A binder for this site on peroxiredoxin faced a surface made largely of loops, where aromatic rings lay among polar side chains and exposed backbone groups. The chemical problem was to cover the greasy patches without leaving polar groups stripped of water and short of partners.

Target sequence: MVQTGDSAPNISVKDQNDKTFDLYEHAGKSVLLSFHPLAWTEFCAAHMKSLEDNRSVILENNCVPVGISVNFVPYKSAWAQSIGIQETPLLCDFWPQGAVAMKYGIFGDANGFSERANIIVDERQRVVFVKVYPVHSVPDIREIISFLKQ

Starting binder sequence: MTDEEERERLLREFAEDARALVEEMDPNDPSAHEDAYRFFYRRIRARGADRAMASLVSQILARLVKEALARRR

Predicted structure:
Amino acid sequence: MVQTGDSAPNISVKDQNDKTFDLYEHAGKSVLLSFHPLAWTEFCAAHMKSLEDNRSVILENNCVPVGISVNFVPYKSAWAQSIGIQETPLLCDFWPQGAVAMKYGIFGDANGFSERANIIVDERQRVVFVKVYPVHSVPDIREIISFLKQ
Amino acid sequence: MTDEEERERLLREFAEDARALVEEMDPNDPSAHEDAYRFFYRRIRARGADRAMASLVSQILARLVKEALARRR
Repeated sequence: MVQTGDSAPNISVKDQNDKTFDLYEHAGKSVLLSFHPLAWTEFCAAHMKSLEDNRSVILENNCVPVGISVNFVPYKSAWAQSIGIQETPLLCDFWPQGAVAMKYGIFGDANGFSERANIIVDERQRVVFVKVYPVHSVPDIREIISFLKQ
Repeated sequence: MTDEEERERLLREFAEDARALVEEMDPNDPSAHEDAYRFFYRRIRARGADRAMASLVSQILARLVKEALARRR
């Protein structure tokens, strides 16, 4: 698993709108990587909605929030629409399946999906925050906002 | 075999398992969708499918199970 102080592995994958997200193209900004196991669960919906609902505050602290799961683009797109995600990129860790989660050390090989985690990558592509959460929980976004303001 | 042909074969092969899960699972269990996905993923991987194929078919089947469970409520 990645640790604070590590160089962040690059990410270059499609979001729910079939647009490429490239982590290293966001140099000069922090990025919040919010991994979740699968779309279409209540806990995953609440976790992703917390990013969308708090997007303005996160951006004001020079941070871009994104969600990530192993769902492929058409399913992620339908899901984003159904839960009201309009601005927040929801990254599709699918081609290759789970490759991003593997690079970050949080892929469950027997399960075929990632742990639930919030990981912050700073402006110089260093990991500065790592927390894994119970799968059936919703991370408190205030924890992230407090970290970004410090 | 093309990826489309393999996908369709796996969907047909696991269709009865999907129906059985709809009968067995509690429609109100918040883990039902994830449990269905893991059920298919492990079995499809055991058949030798790569991660992408196993995940693709498992996401389709697990969502079908979830939709059918919702009709049982």

The structures and binding effects described here all came from a model, so experiments might show something different. The binder met the target mainly through its second and third helices. Each variant carried replacements in the binder and was compared with the reference, the best design up to that point.

## Variant 1: Y41A

The predicted effect of Y41A was strongly negative. Tyr41, in the binder's helix 2, had rested against target Asn111 and Gly112, and with alanine there the binder could not be placed reliably. Glycine leaves its backbone open to a flat ring, a surface that a methyl group probably could not cover.

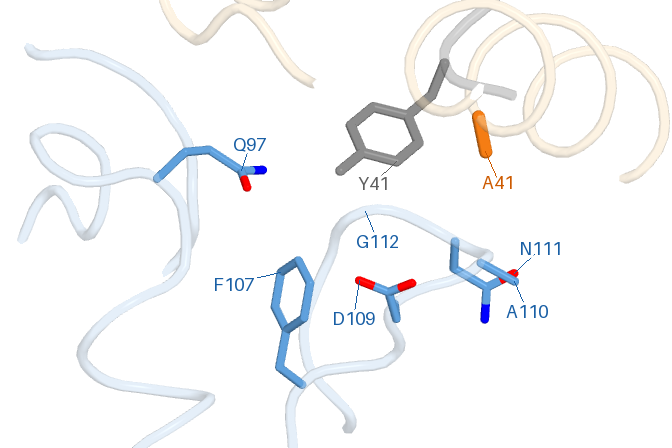
Y41A laid onto the reference pose near target Asn111 and Gly112, with the old side chain gray, the new one orange and target residues blue. Each close-up shows one of several predicted models, with close polar atoms joined by dashes; the text goes by what most predictions agree on, which may be fewer bonds.

## Variant 2: H33N

H33N left predicted binding essentially unchanged. His33, in helix 2, had packed against target Trp40 and Thr41. Asparagine kept the Trp40 contact and hydrogen-bonded to the backbone of target Ala39, perhaps offsetting the lost packing. The starting design remained the reference.

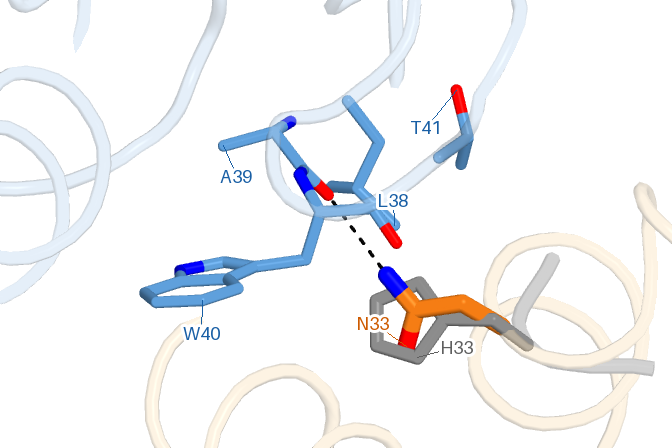
H33N beside target Leu38, Ala39, Trp40 and Thr41.

## Variant 3: R63Q

With R63Q, the design was expected to be a weaker binder. Arg63, in helix 3, had lain against target Trp40 and Tyr75, and glutamine touched the same rings, so the contacts did not explain the loss. One possibility was that arginine's positive charge suited aromatic faces better than a neutral amide did.

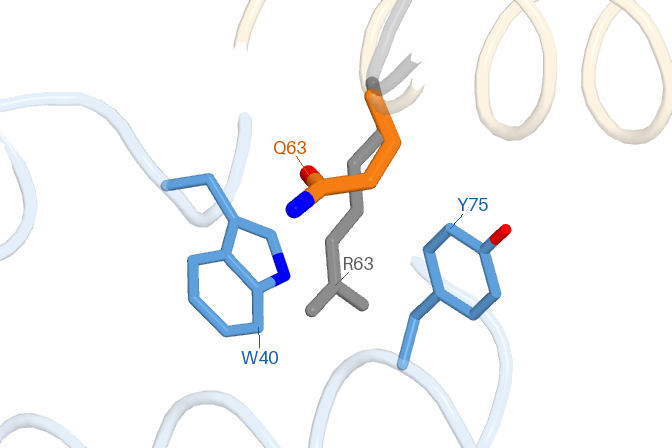
R63Q with target Trp40 and Tyr75.

## Variant 4: A52T

A52T had a positive predicted effect and became the reference. Ala52, in helix 3, had packed against target Phe94 and Trp95. Threonine preserved that packing and added a hydrogen bond to the backbone of target Gln97. Offering both a methyl and a hydroxyl, it seemed well matched to a spot where rings adjoined exposed backbone.

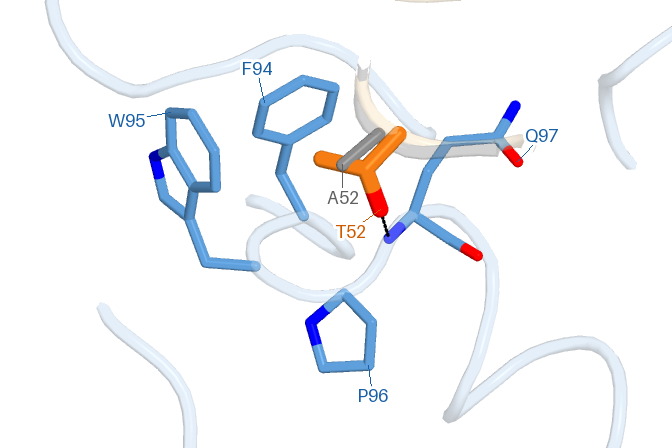
A52T among target Phe94, Trp95, Pro96 and Gln97.

## Variant 5: Y41W

Y41W was expected to give a much weaker binder. The model docked it differently: whereas the binder's tyrosine had covered target Asn111 and Gly112, tryptophan lay against target Phe72, Phe94, Trp95 and Gln97. The larger ring may not have fitted the original space, and its new contacts belonged to a less favorable arrangement.

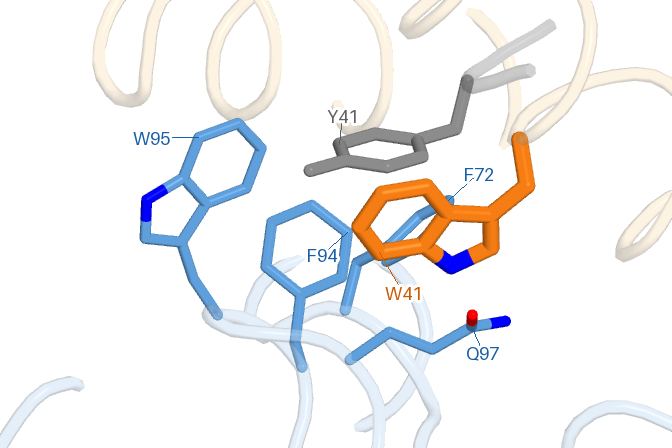
Y41W near target Phe72, Phe94, Trp95 and Gln97, with the old binder laid onto the new pose.

## Variant 6: E34M+K66G

For E34M+K66G the predicted effect was positive, and both replacements joined A52T in the reference. Glu34, in helix 2, had touched target Phe113 and hydrogen-bonded to target His136. Methionine gave up that bond but packed against target Pro37, Thr41, Phe113 and Val135, a largely nonpolar patch that plausibly suited a flexible, uncharged chain.

In helix 3, Lys66 had packed on target Trp40 and bonded to its backbone, whereas glycine made no lasting contact. The binder's Arg51 gained a hydrogen bond to target Gln97, while its Arg42 and Ser55 lost their bonds to the target. Methionine's packing was an appealing explanation, but neither replacement was tested alone.

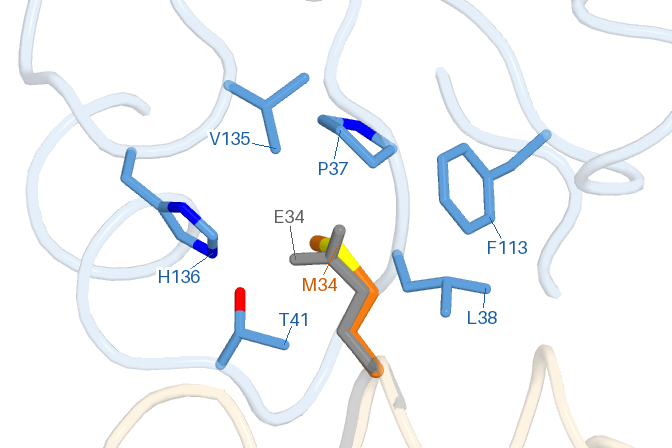
E34M with target Pro37, Leu38, Thr41, Phe113, Val135 and His136.

## Variant 7: H33V+Y41F

H33V+Y41F produced a large negative predicted effect, and no dependable pose emerged. In the reference, the binder's His33 had touched target Leu38, Trp40 and Thr41, while Tyr41 covered target Asn111 and Gly112. Phenylalanine removed only a hydroxyl, but valine also took away the histidine ring and is poorly suited to helices, so the hydroxyl's importance remained unresolved.

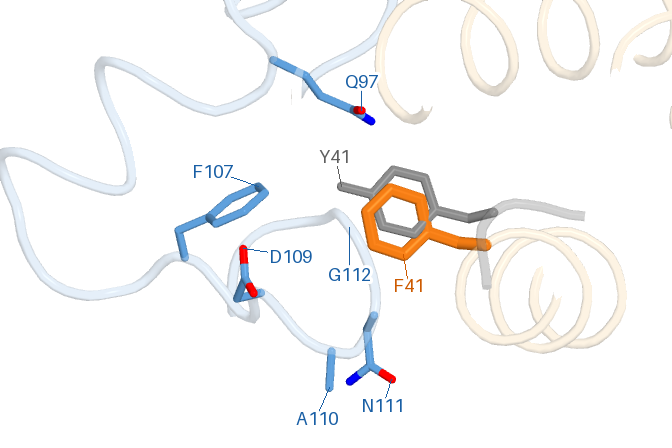
Y41F near target Gln97, Phe107, Asn111 and Gly112.

## Variant 8: R51Y+S55N

A much weaker binder was expected from R51Y+S55N, both in helix 3. Arg51 had hydrogen-bonded to the side chain and backbone of target Gln97 and packed against target Met102 and Phe107. Tyrosine instead touched and bonded to target Asp109. Asparagine retained Ser55's contact with Gln97 and also reached target Phe94.

The binder's Tyr37 and Thr52 lost their bonds to Gln97 too. Disruption of this network was a likely cause, although the blame could not be divided between the replacements.

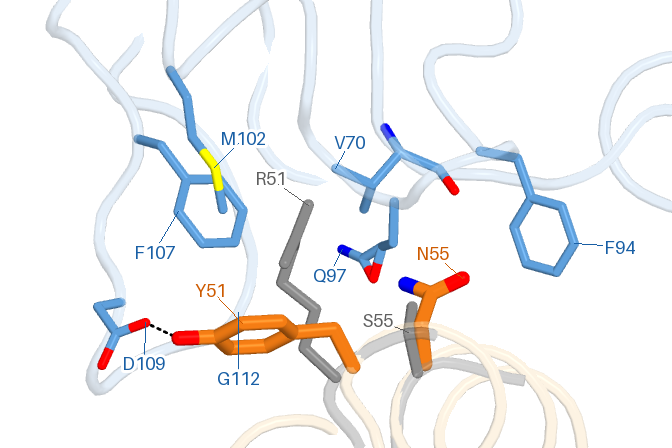
R51Y+S55N near target Phe94, Gln97, Met102, Phe107 and Asp109.

## Variant 9: Q59V

The predicted effect of Q59V was sharply negative. Gln59, in helix 3, had hydrogen-bonded to target Asn71 and the backbone of Val70, while packing against Asn71, Phe72 and Tyr75. Valine kept only the aromatic contacts. The lost bonds were not necessarily the cause, since valine also branches close to the backbone and may have strained the helix or crowded the interface.

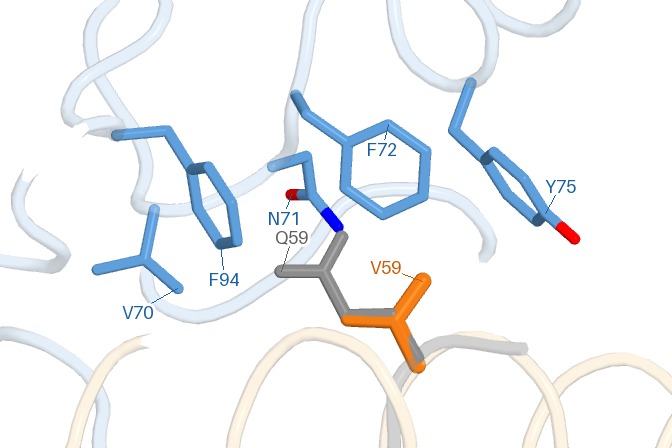
Q59V beside target Val70, Asn71, Phe72 and Tyr75.

## Variant 10: Y41N+Q59Y

Y41N+Q59Y was expected to be a far weaker binder, and its placement on the target was uncertain. The pair removed the ring that had covered target Asn111 and Gly112 and put a bulky ring where glutamine had bonded to target Val70 and Asn71. Either change might have unsettled the complex.

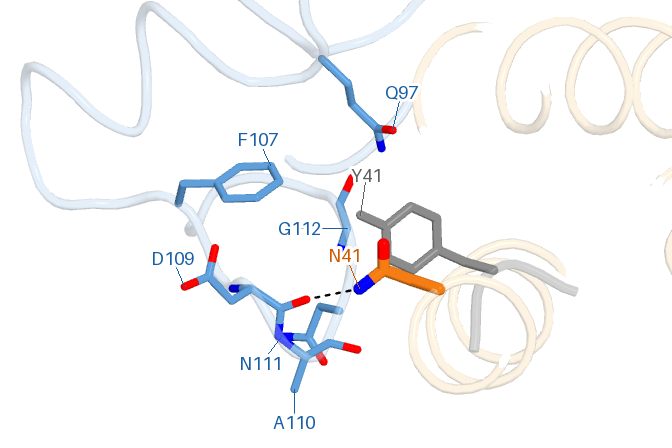
Y41N near target Ala110, Asn111 and Gly112.

## Variant 11: Q59F+I60K

Q59F+I60K also had a strongly negative predicted effect. Phenylalanine packed against target Trp40, Asn71 and Tyr75, losing glutamine's hydrogen bonds and its contact with target Phe72. Next along helix 3, Ile60 had only grazed target Phe72 and Tyr75, and lysine just brushed Tyr75. The ring may have been too bulky, though replacing isoleucine with a charged residue could also have disturbed the binder's own packing.

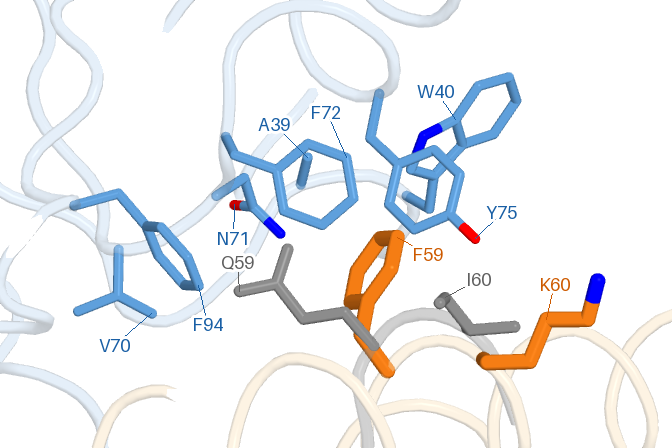
Q59F+I60K with target Trp40, Asn71, Phe72 and Tyr75.

## Variant 12: Y41Q+I60L

With Y41Q+I60L, the expectation was a much weaker binder, for which the model found no convincing pose. Leucine was a conservative replacement at a position on the fringe of target Phe72 and Tyr75. Suspicion therefore fell mainly on the loss of the tyrosine over target Asn111 and Gly112, although this pair could not establish that.

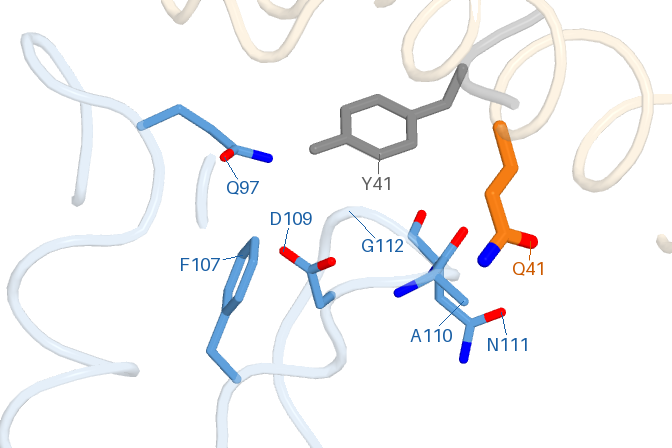
Y41Q laid onto the reference pose near target Asn111 and Gly112.

## Variant 13: H33R+R38S

The predicted effect of H33R+R38S was negative. Where the binder's His33 had touched target Leu38, Trp40 and Thr41, arginine reached only Trp40. Further along helix 2, Arg38 had packed against target Asn111 and Phe113, which the short serine scarcely reached. Reduced coverage at either position may have outweighed new hydrogen bonds elsewhere, including one from the binder's Arg42 to Asn111.

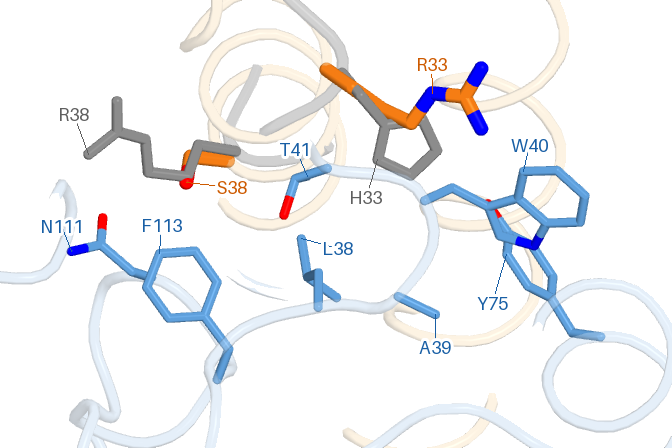
H33R+R38S near target Leu38, Trp40, Thr41, Asn111 and Phe113.

## Variant 14: Y37I+Y41S

Y37I+Y41S was expected to bind far more weakly and had no reliable pose. Tyr37, in helix 2, had packed against target Leu38, Gly112 and Phe113 and hydrogen-bonded to target Gln97 and the Gly112 backbone. Isoleucine could supply neither a flat ring nor a hydroxyl. Because Tyr41, one turn away, was removed too, the separate contribution of Tyr37 stayed unknown.

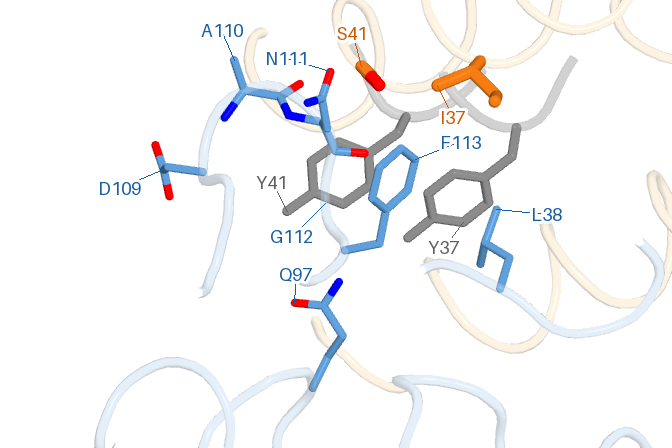
Y37I+Y41S laid onto the reference pose near target Leu38, Gln97, Asn111, Gly112 and Phe113.

## Variant 15: S31D

S31D made no appreciable difference to predicted binding and was not kept. Ser31, early in helix 2, had hydrogen-bonded to target His136. Aspartate did likewise and added some packing, suggesting that either small polar side chain could serve.

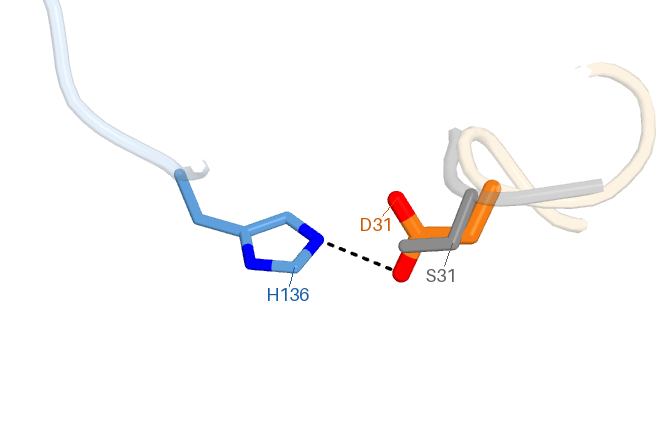
S31D beside target His136.

## Variant 16: Q59A

The predicted effect of Q59A was about neutral, and the reference stood. Alanine lost glutamine's hydrogen bonds to target Val70 and Asn71, but packed against target Tyr75 and bonded to it through the binder's backbone. Glutamine's bonds thus appeared dispensable, and the penalty for valine more probably reflected its branched shape.

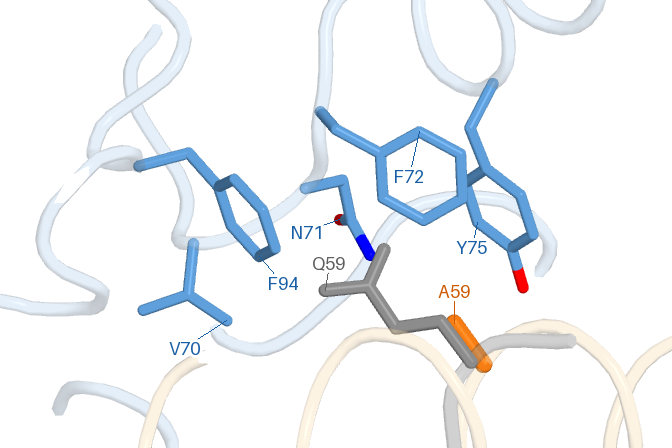
Q59A near target Val70, Asn71, Phe72 and Tyr75.

## What the target asked of a binder

The best design overall carried E34M+A52T+K66G. It was expected to be a much stronger binder than the starting design, and its interface was modelled with confidence.

Final binder sequence: MTDEEERERLLREFAEDARALVEEMDPNDPSAHMDAYRFFYRRIRARGADRTMASLVSQILARLVGEALARRR

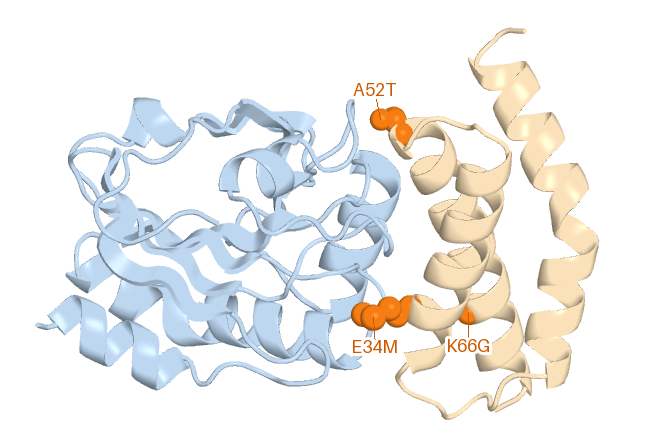
The whole final complex, with the target pale blue, the binder pale orange and the side chains that differ from the start as orange spheres.

On the binder's helix 2, the predictions favored tyrosine at position 41, over target Asn111 and Gly112. Every variant without it fared far worse, including the single changes to a smaller and a larger residue. On evidence from paired replacements only, they also favored Tyr37 and Arg38 against the same target loop, and Met34 on the nonpolar patch around target Pro37 and Val135, with Lys66 of helix 3 given up. Position 31 accepted serine or aspartate, and position 33 histidine or asparagine.

On helix 3, the predictions favored Thr52, which combined aromatic packing with a backbone hydrogen bond, Arg51 with a small Ser55 around target Gln97, and Arg63 against target Trp40 and Tyr75. Position 59 took glutamine or alanine, whereas valine was disfavored and aromatic rings appeared only in poorly performing pairs. The changes to avoid were those that replaced Tyr41, unpicked the bonds around target Gln97, or put branching or bulk at position 59.